# Designing a Minibinder for a Bacterial Metal-Dependent Hydrolase

The target is a metal-dependent hydrolase from Bacteria, possibly one domain of a larger protein.

Target sequence: MARPRFHALLTIPVAWHLRHRWGYPGALALAMMGIFIDGDHLVDWAWMRFTGQRDRFLAPLHAWELLGLSAGLAWWLRRRPATTPIAHELPRMVAGLTFGWWLHLTQDMVFNRPDHAGAYSLTYRIWHGFDRDRTGWGNHKTFHQWGHSPWWTWL

Starting binder, a 68-residue minibinder: SEAELMATYFKLVIELTYTDPANDDAKYDYDNEGKTPEGLAEIAALQARIAELEAKVGKLFIELHAIP

Computed backbone of the complex, before any changes:
Amino acid sequence: MARPRFHALLTIPVAWHLRHRWGYPGALALAMMGIFIDGDHLVDWAWMRFTGQRDRFLAPLHAWELLGLSAGLAWWLRRRPATTPIAHELPRMVAGLTFGWWLHLTQDMVFNRPDHAGAYSLTYRIWHGFDRDRTGWGNHKTFHQWGHSPWWTWL
Amino acid sequence: SEAELMATYFKLVIELTYTDPANDDAKYDYDNEGKTPEGLAEIAALQARIAELEAKVGKLFIELHAIP
Repeated sequence: MARPRFHALLTIPVAWHLRHRWGYPGALALAMMGIFIDGDHLVDWAWMRFTGQRDRFLAPLHAWELLGLSAGLAWWLRRRPATTPIAHELPRMVAGLTFGWWLHLTQDMVFNRPDHAGAYSLTYRIWHGFDRDRTGWGNHKTFHQWGHSPWWTWL
Repeated sequence: SEAELMATYFKLVIELTYTDPANDDAKYDYDNEGKTPEGLAEIAALQARIAELEAKVGKLFIELHAIP
């Protein structure tokens, strides 16, 4: 799996060069989501550690559906009156966050190379009980080691 | 140009990402092959290449964020 440090190296320059698109708060939201979405693997680590199951891929924030909802929220917020500083900045922050989310999932497709894009569909994974072999990860060994190592060794 | 600098930077980061043995652990079995002399030697060689790439990436990272 691509480590968060590589997401940072790819994402920070993008956030910097887009800092005027959504302002500095939007650029920060872009960078934070683009790098730290991988914090959801603590759920996978805990599952493997306490149940012993090594054949699951939970990763609840790695979800095209949630990205789509975030984009919809950004679109809806942009159409609200900007009568306060928060009302002005929040749509920009959610838009930046959404772009960072998309950027992260796209980087994951490139570097982790699941068998298909459905590997990052949350509803698809729920339907298959989060079974990694059924959801595009049958040829990947990374998951069998997570429960044996402290979680920080994968940073 | 800025575009050329950015393209060079991303090319190096992509190479760095694919060079990391942790990113392609289907090739490297850390429980078994990573503990053999051959496995340790291959990991050490990749880590040496990673260090070289990180130096280049770090220099370009600074240059990219100096552009107004």

Nothing described here was made or tested in a laboratory; the structures and the binding effects alike are computed predictions.

## Helix 1 along Phe6 and Leu9

The first step combined two mutations in the binder's helix 1, L16Q/A26F. The pair was predicted to destabilize the complex severely, so the starting design remained the current lead. Leu16 had packed against the target's Phe6, while Ala26 had no lasting target contact. No reliable placement was predicted for the variant, so its new contacts are unknown. A polar amide is probably a poor partner for Phe6, but the pair leaves the two effects unseparated.

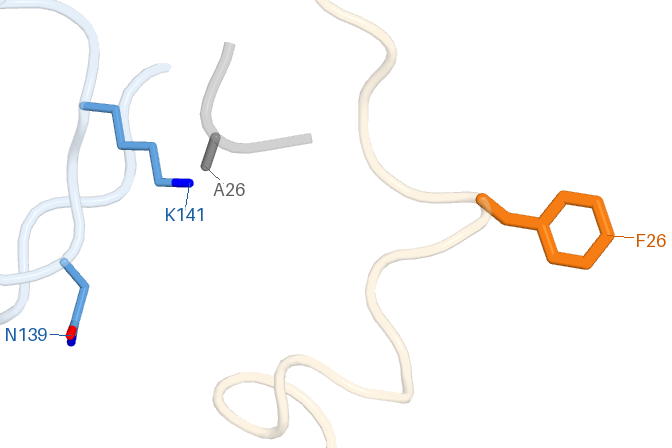
Close-up of A26F laid onto the earlier design's pose, with the old side chain gray, the new one orange, and the target's Asn139 and Lys141 blue. Dashes in these pictures mark polar contacts in a single prediction; the text counts only contacts that most of the models share.

The next step joined Y9F/D29M, also on helix 1. Predicted binding was far weaker, and the pair was dropped. Tyr9 had made a side-chain hydrogen bond to the backbone of the target's Leu9 and packed on Leu9 and Pro13; Asp29 had no steady contact. Phe9 keeps the ring but lacks the hydroxyl, so losing that hydrogen bond may have contributed. The variant's own pose was too uncertain to read, and D29M could also share the blame.

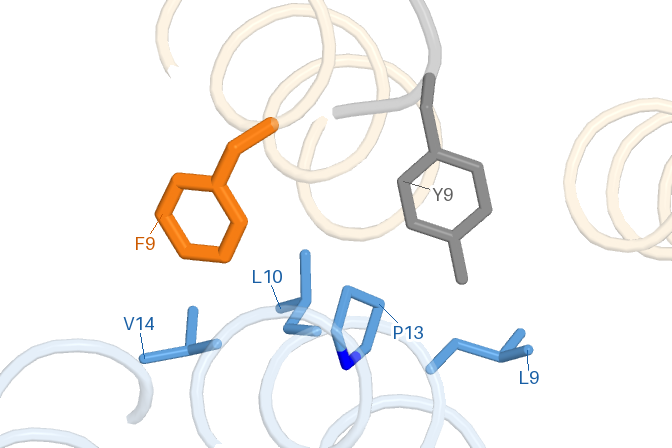
Close-up of Y9F laid onto the earlier design's pose, with the target's Leu9, Leu10, Pro13 and Val14.

## Helix 2 at Leu9, Ile12 and Pro13

F61Y changed a single residue on the binder's helix 2. It scored far below the current lead, which stayed in place. Phe61 had packed on the target's Ile12 and Pro13, and the model gave no dependable position for Tyr61. Since the aromatic ring is retained, the added polar hydroxyl is a plausible culprit in these apolar surroundings.

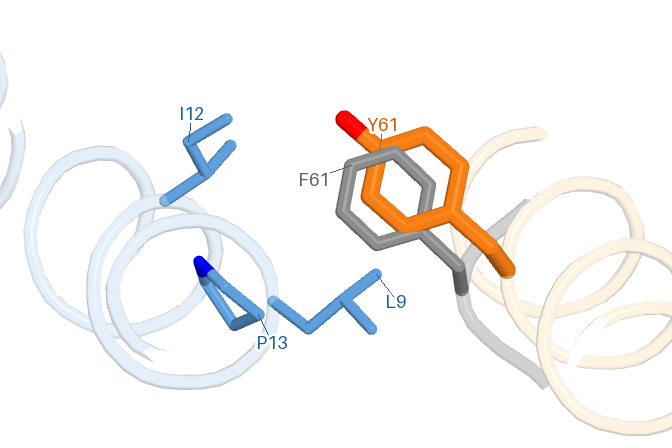
Close-up of F61Y, with the target's Leu9, Ile12 and Pro13.

E2Q/V57L paired a mutation near the start of helix 1 with one on helix 2. The predicted effect was neutral, and the lead was left unchanged. Glu2 had only grazed the target's His17, and Gln2 had no steady contact. Val57 had packed on the target's Leu9, a contact Leu57 did not keep, and the binder's His65 no longer packed on Ile12. These losses would suggest a penalty, so the contacts do not explain the result.

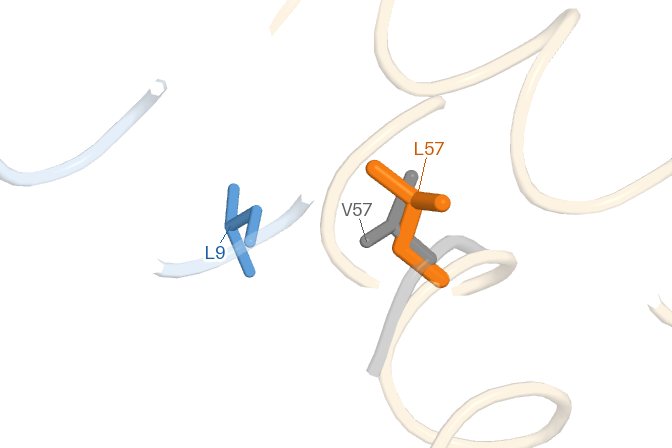
Close-up of V57L, with the target's Leu9.

F61M returned to helix 2. It was expected to reduce affinity, and Phe61 was kept. Met61 held no steady contact in place of the packing on Ile12 and Pro13. Nearby, the binder's Val57, Leu64 and His65 lost contacts with Leu9, Pro13 and Ile12 respectively, while its Asn23 gained packing on the target's Met1. Methionine is apolar but has no ring, so an aromatic side chain may matter here.

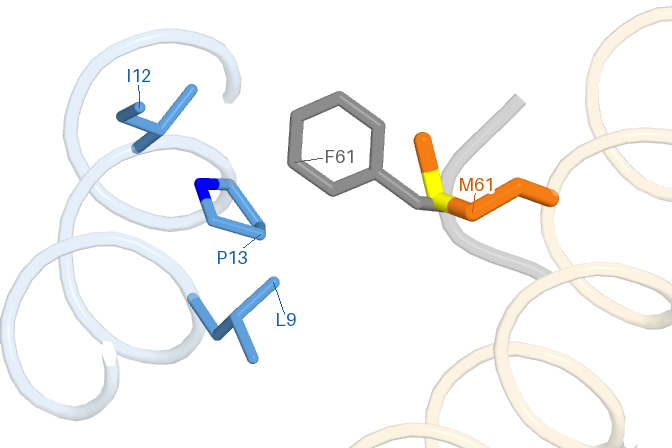
Close-up of F61M, with the target's Leu9, Ile12 and Pro13.

## Both helices on the target surface

A22R/L64R placed an arginine on each helix. The predicted effect was strongly negative, and neither mutation was kept. Ala22, on helix 1, had lightly touched the target's Met1 and Arg3; Leu64, on helix 2, had packed on Pro13. No trustworthy pose emerged for the pair. Positive charge near the target's own Arg3, and against apolar Pro13, is a likely problem, though the two changes cannot be told apart.

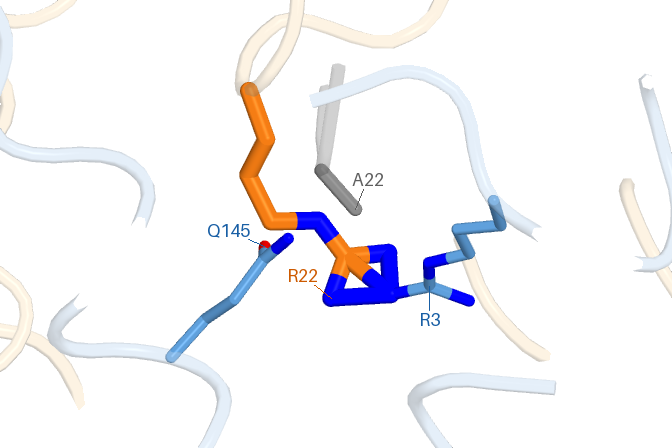
Close-up of A22R, with the target's Arg3 and Gln145.

V13A/L64S shortened one side chain on each helix. The pair was predicted to destabilize the complex by a wide margin, leaving the lead as it was. Val13 had packed on the target's Leu9 and Leu10, and Leu64 on Pro13. The variant's contacts could not be assigned with confidence, but both replacements offer less apolar surface, which may be why the pair fared badly.

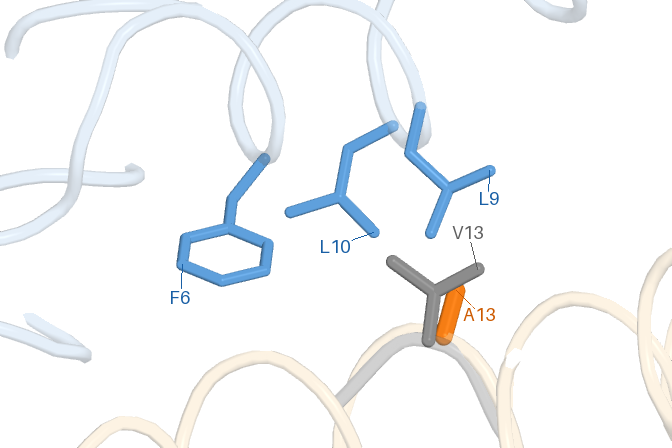
Close-up of V13A, with the target's Phe6, Leu9 and Leu10.

F61H put a third alternative at the helix 2 position. Predicted binding was much weaker, and Phe61 again stayed. Histidine has an aromatic ring, but a polar one, and the prediction did not settle on a clear pose for it. Taken with F61Y and F61M, this suggests that the position needs a side chain both aromatic and apolar.

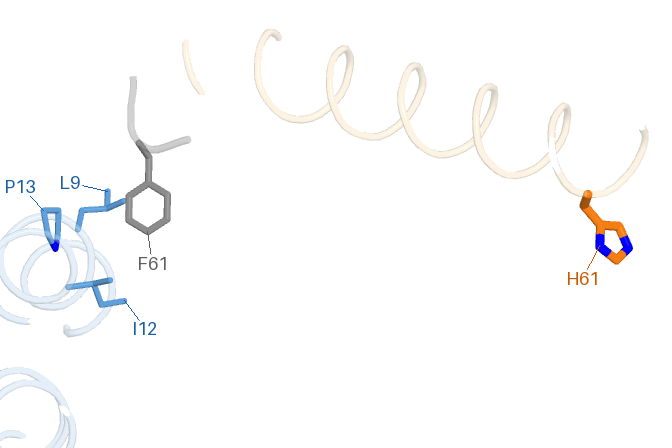
Close-up of F61H laid onto the earlier design's pose, with the target's Leu9, Ile12 and Pro13.

## Helix 1 near Arg3 and Phe111

A22M changed the helix 1 residue beside the target's Arg3. It was predicted to stabilize the complex, and Met22 became part of the current lead. Where Ala22 had only touched Met1 and Arg3 in passing, Met22 packed on Arg3. The longer, uncharged side chain probably offers more surface without adding positive charge.

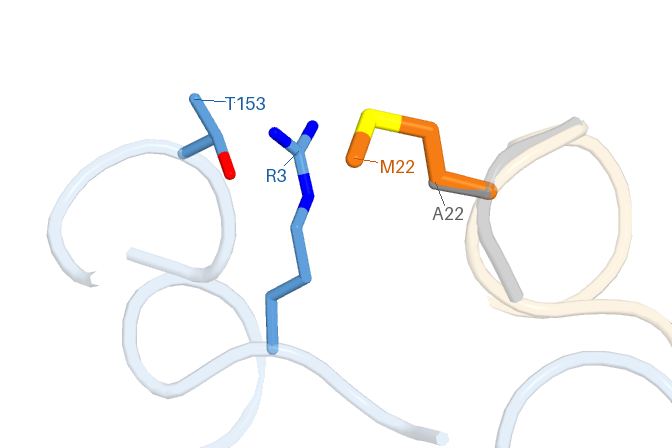
Close-up of A22M, with the target's Arg3 and Thr153.

P21Q altered the neighboring residue on helix 1. The design scored above its predecessor and was carried forward as the new lead. Pro21 had no steady target contact, whereas the Gln21 side chain formed a hydrogen bond to the backbone of the target's Phe111. Elsewhere on the binder, Phe10 gained packing on Pro13, Asp20 a salt bridge with Arg5, and Asp24 one with Arg3, while Met22 lost its packing on Arg3. Gln21's new polar contact is a reasonable partial explanation.

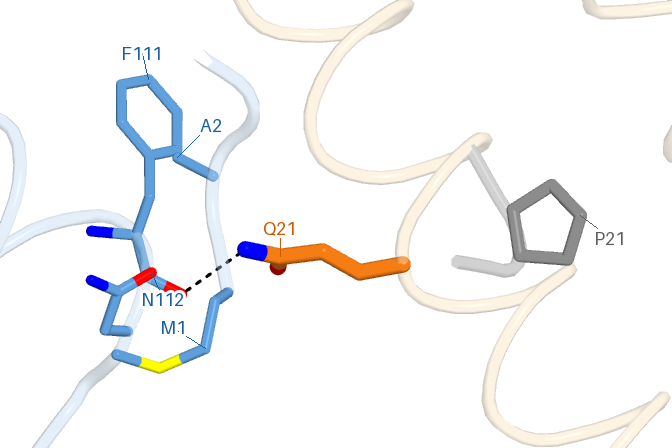
Close-up of P21Q, with the target's Met1, Ala2, Phe111 and Asn112.

## Phe111, Phe61 and the Lys141 edge

I14N/F61M combined a helix 1 mutation with one on helix 2. Predicted binding fell sharply, and the lead did not change. Asn14 still packed on the target's Phe111, as Ile14 had. Phe61, which in this lead packed on Leu9 and Ile12, gave way to Met61 on Pro13. The binder's Phe10 and Leu64 lost Pro13, His65 lost Ile12, and Thr17 gained Ala2. Losing the ring at position 61 is again a plausible factor, but I14N may have added to the damage.

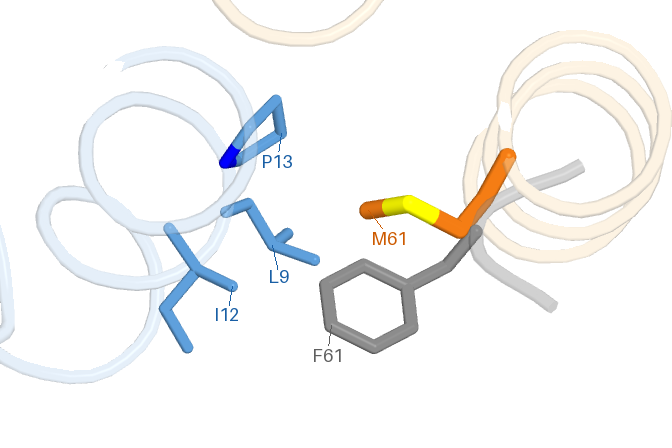
Close-up of F61M in the later lead, with the target's Leu9, Ile12 and Pro13.

L16M/D25R changed two helix 1 residues. The computed result was level with the current lead, which was retained. Met16 still packed on the target's Phe6, consistent with a need for an apolar side chain. Arg25 kept Asp25's packing on Lys141 and Thr142 but brought like charge close to Lys141. The binder's Glu33 gained a salt bridge with Lys141, while Tyr18 lost its hydrogen bond to the Val110 backbone and Glu54 its salt bridge with Arg5.

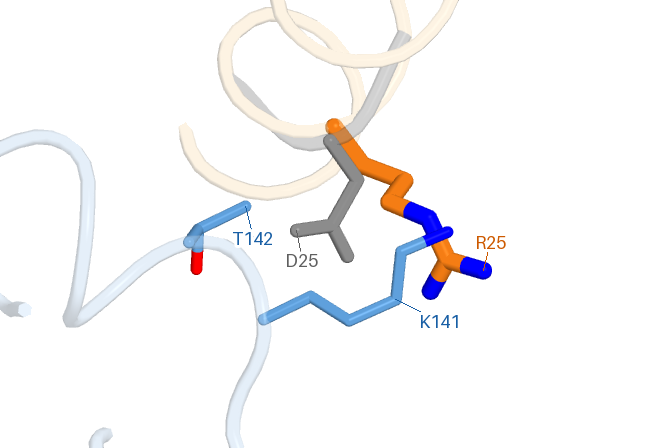
Close-up of D25R, with the target's Lys141 and Thr142.

I14T tested helix 1 position 14 alone. The predicted effect was negligible, and Ile14 stayed for the time being. Both Ile14 and Thr14 packed on the target's Phe111, and that shared contact probably accounts for the even result.

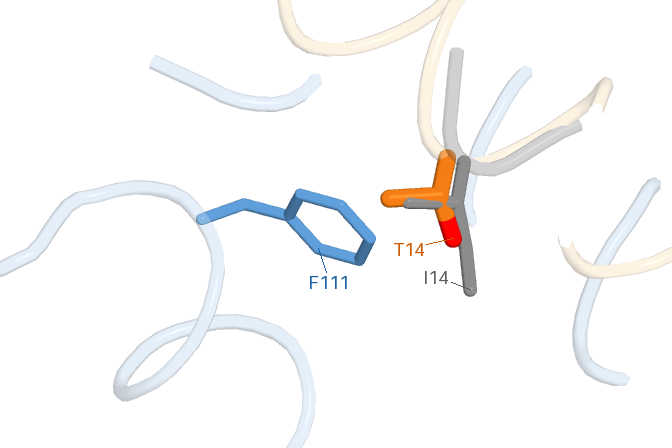
Close-up of I14T, with the target's Phe111.

## Outer positions and the tyrosines of helix 1

E42K reversed a charge on helix 2. It was expected neither to enhance nor to reduce affinity, and the lead stood. Neither Glu42 nor Lys42 had a steady target contact, which fits the flat outcome.

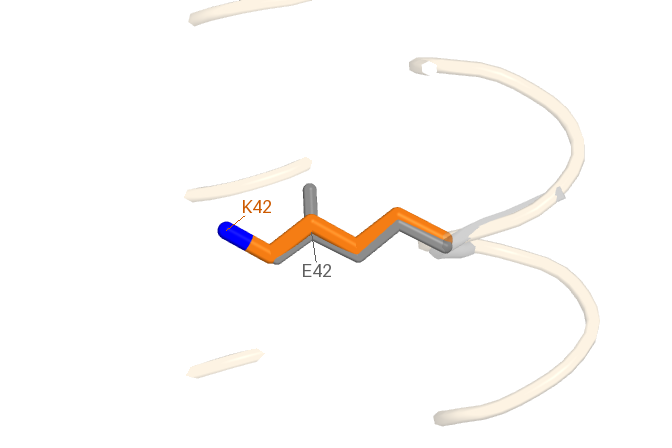
Close-up of E42K, where no target residue is close enough to be drawn.

Y18D/Y28D replaced two tyrosines on helix 1. The pair was predicted to weaken the complex, and both tyrosines were retained. Tyr18 had packed on the target's Phe111 and Arg113 and hydrogen-bonded to Arg113 and the Val110 backbone; Asp18 made a salt bridge with Arg113. Tyr28 had packed on Lys141 and Thr142; Asp28 made a salt bridge with the target's Arg54. On the binder, Ile14 gained Val110 and Thr17 gained Ala2, but Phe10 lost Pro13 and Asp20 lost Arg5, while Gln21 exchanged the Phe111 backbone for that of Met1. The new salt bridges perhaps did not repay the lost aromatic packing.

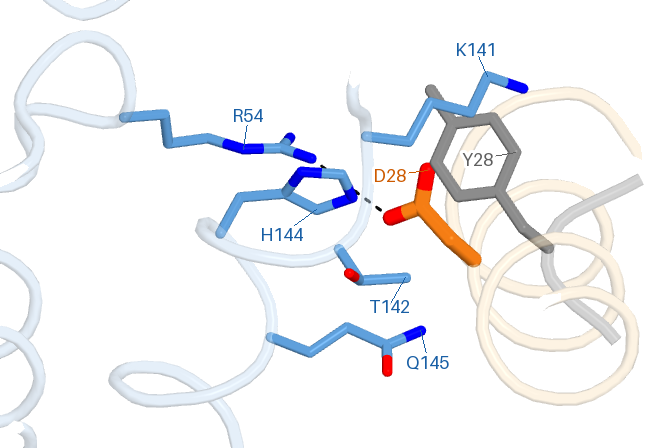
Close-up of Y28D, with the target's Arg54, Lys141, Thr142, His144 and Gln145.

A55K added a charge on helix 2. Predicted binding was essentially unchanged, so Ala55 remained. Neither side chain steadily met the target, although the binder's Met6 gained packing on His17. An outward position would be expected to tolerate such a change.

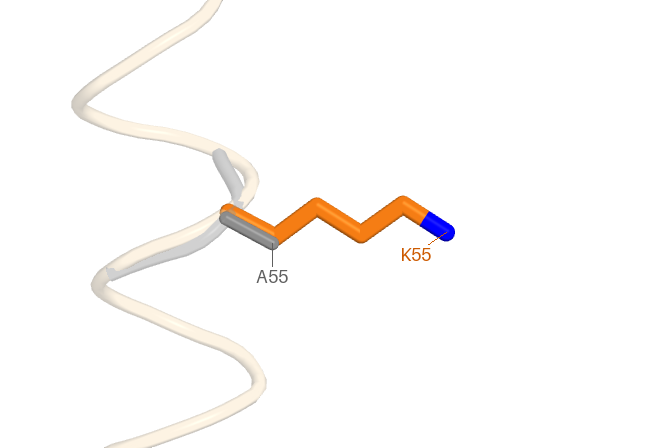
Close-up of A55K, where no target residue is close enough to be drawn.

Y28F/A48K joined a helix 1 mutation to one on helix 2. The pair came out on a par with the lead and was not adopted. Phe28 packed on the target's Lys141 and Gln145, where Tyr28 had met Lys141 and Thr142. Position 48 had no steady contact either way, and the binder's Phe10 lost Pro13. Keeping a ring at position 28 may be what matters most there.

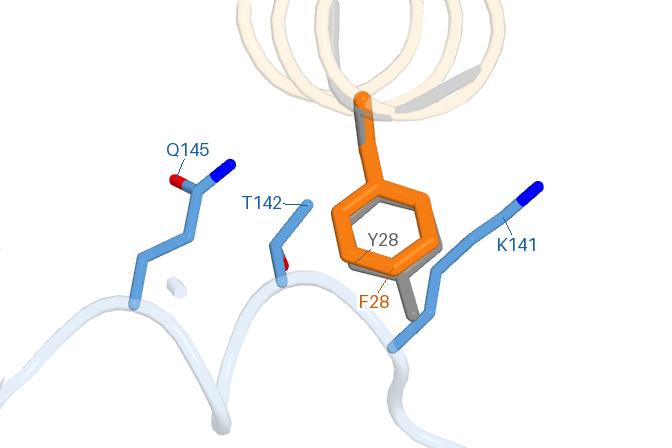
Close-up of Y28F, with the target's Lys141, Thr142 and Gln145.

D31H changed a residue late in helix 1. The model predicted no meaningful difference, and Asp31 was kept. Position 31 had no steady target contact before or after. The binder's Glu2 gained a hydrogen bond to His17 and Met6 gained packing on it, yet these contacts brought no predicted benefit.

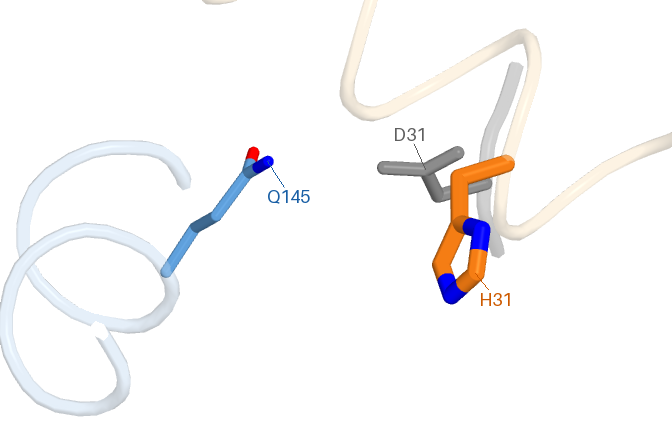
Close-up of D31H, with the target's Gln145.

## Helix 1 between Phe6 and Phe111

I14T/T17I revisited position 14 together with a second helix 1 residue. The pair was predicted to bind more strongly and became the current lead. Thr14 again packed on the target's Phe111. Thr17 had packed on Phe6 and Phe111; Ile17 kept both and added Leu10. The binder's Tyr18 lost its hydrogen bond to the Val110 backbone, and Phe61 lost Leu9. Because I14T alone was neutral, the gain likely depends on T17I and its larger apolar side chain, though T17I was never tried by itself.

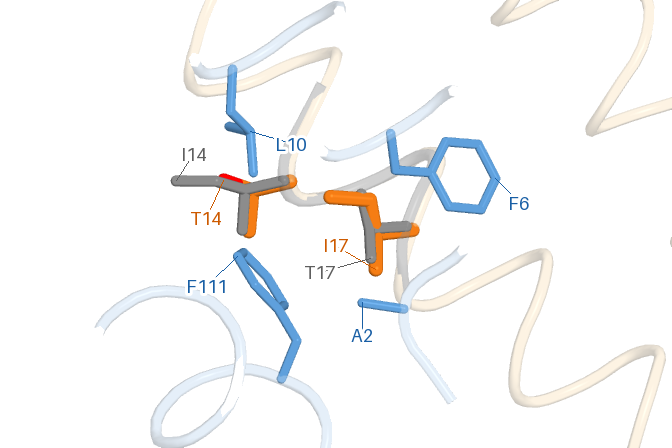
Close-up of T17I and I14T, with the target's Ala2, Phe6, Leu10 and Phe111.

## The final design

The last lead, carrying I14T, T17I, P21Q and A22M, is the best design overall and is predicted to bind far more strongly than the start.

Final binder: SEAELMATYFKLVTELIYTDQMNDDAKYDYDNEGKTPEGLAEIAALQARIAELEAKVGKLFIELHAIP

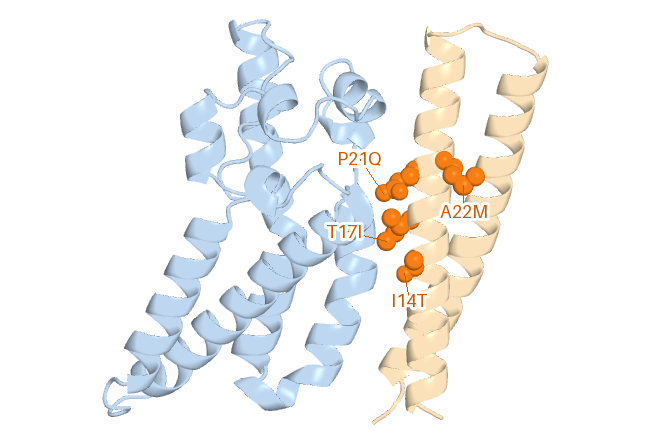
The whole final complex, with the target pale blue, the binder pale orange, and the side chains that differ from the start shown as orange spheres.

## What this target wants from a binder

The predictions favor a mostly apolar surface along the target's first helix. Binder position 61 carries the clearest lesson: phenylalanine beside Ile12 and Pro13, not tyrosine, histidine or methionine. Apolar side chains also seem to suit position 16 at Phe6, position 13 at Leu9 and Leu10, and position 64 at Pro13, although the harmful changes there were tested only in pairs. Position 17 appears to favor isoleucine, while position 14 accepts isoleucine or threonine against Phe111.

Around this core, polar groups help where they have a partner. Tyr9 and Gln21 hydrogen-bond to the target's backbone, and the acids Asp20, Asp24, Asp29 and Glu54 meet Arg3, Arg5 or Lys141. Aromatic residues look preferable to aspartate at positions 18 and 28, again with the doubt of a paired test. At position 22, methionine was favored over alanine, though its packing on Arg3 did not last into the final model.

What to avoid, on these predictions, is polarity or charge in the apolar core, and probably added positive charge near Arg3. Positions without steady contact, such as 42, 55 and 31, tolerated change but offered no predicted gain.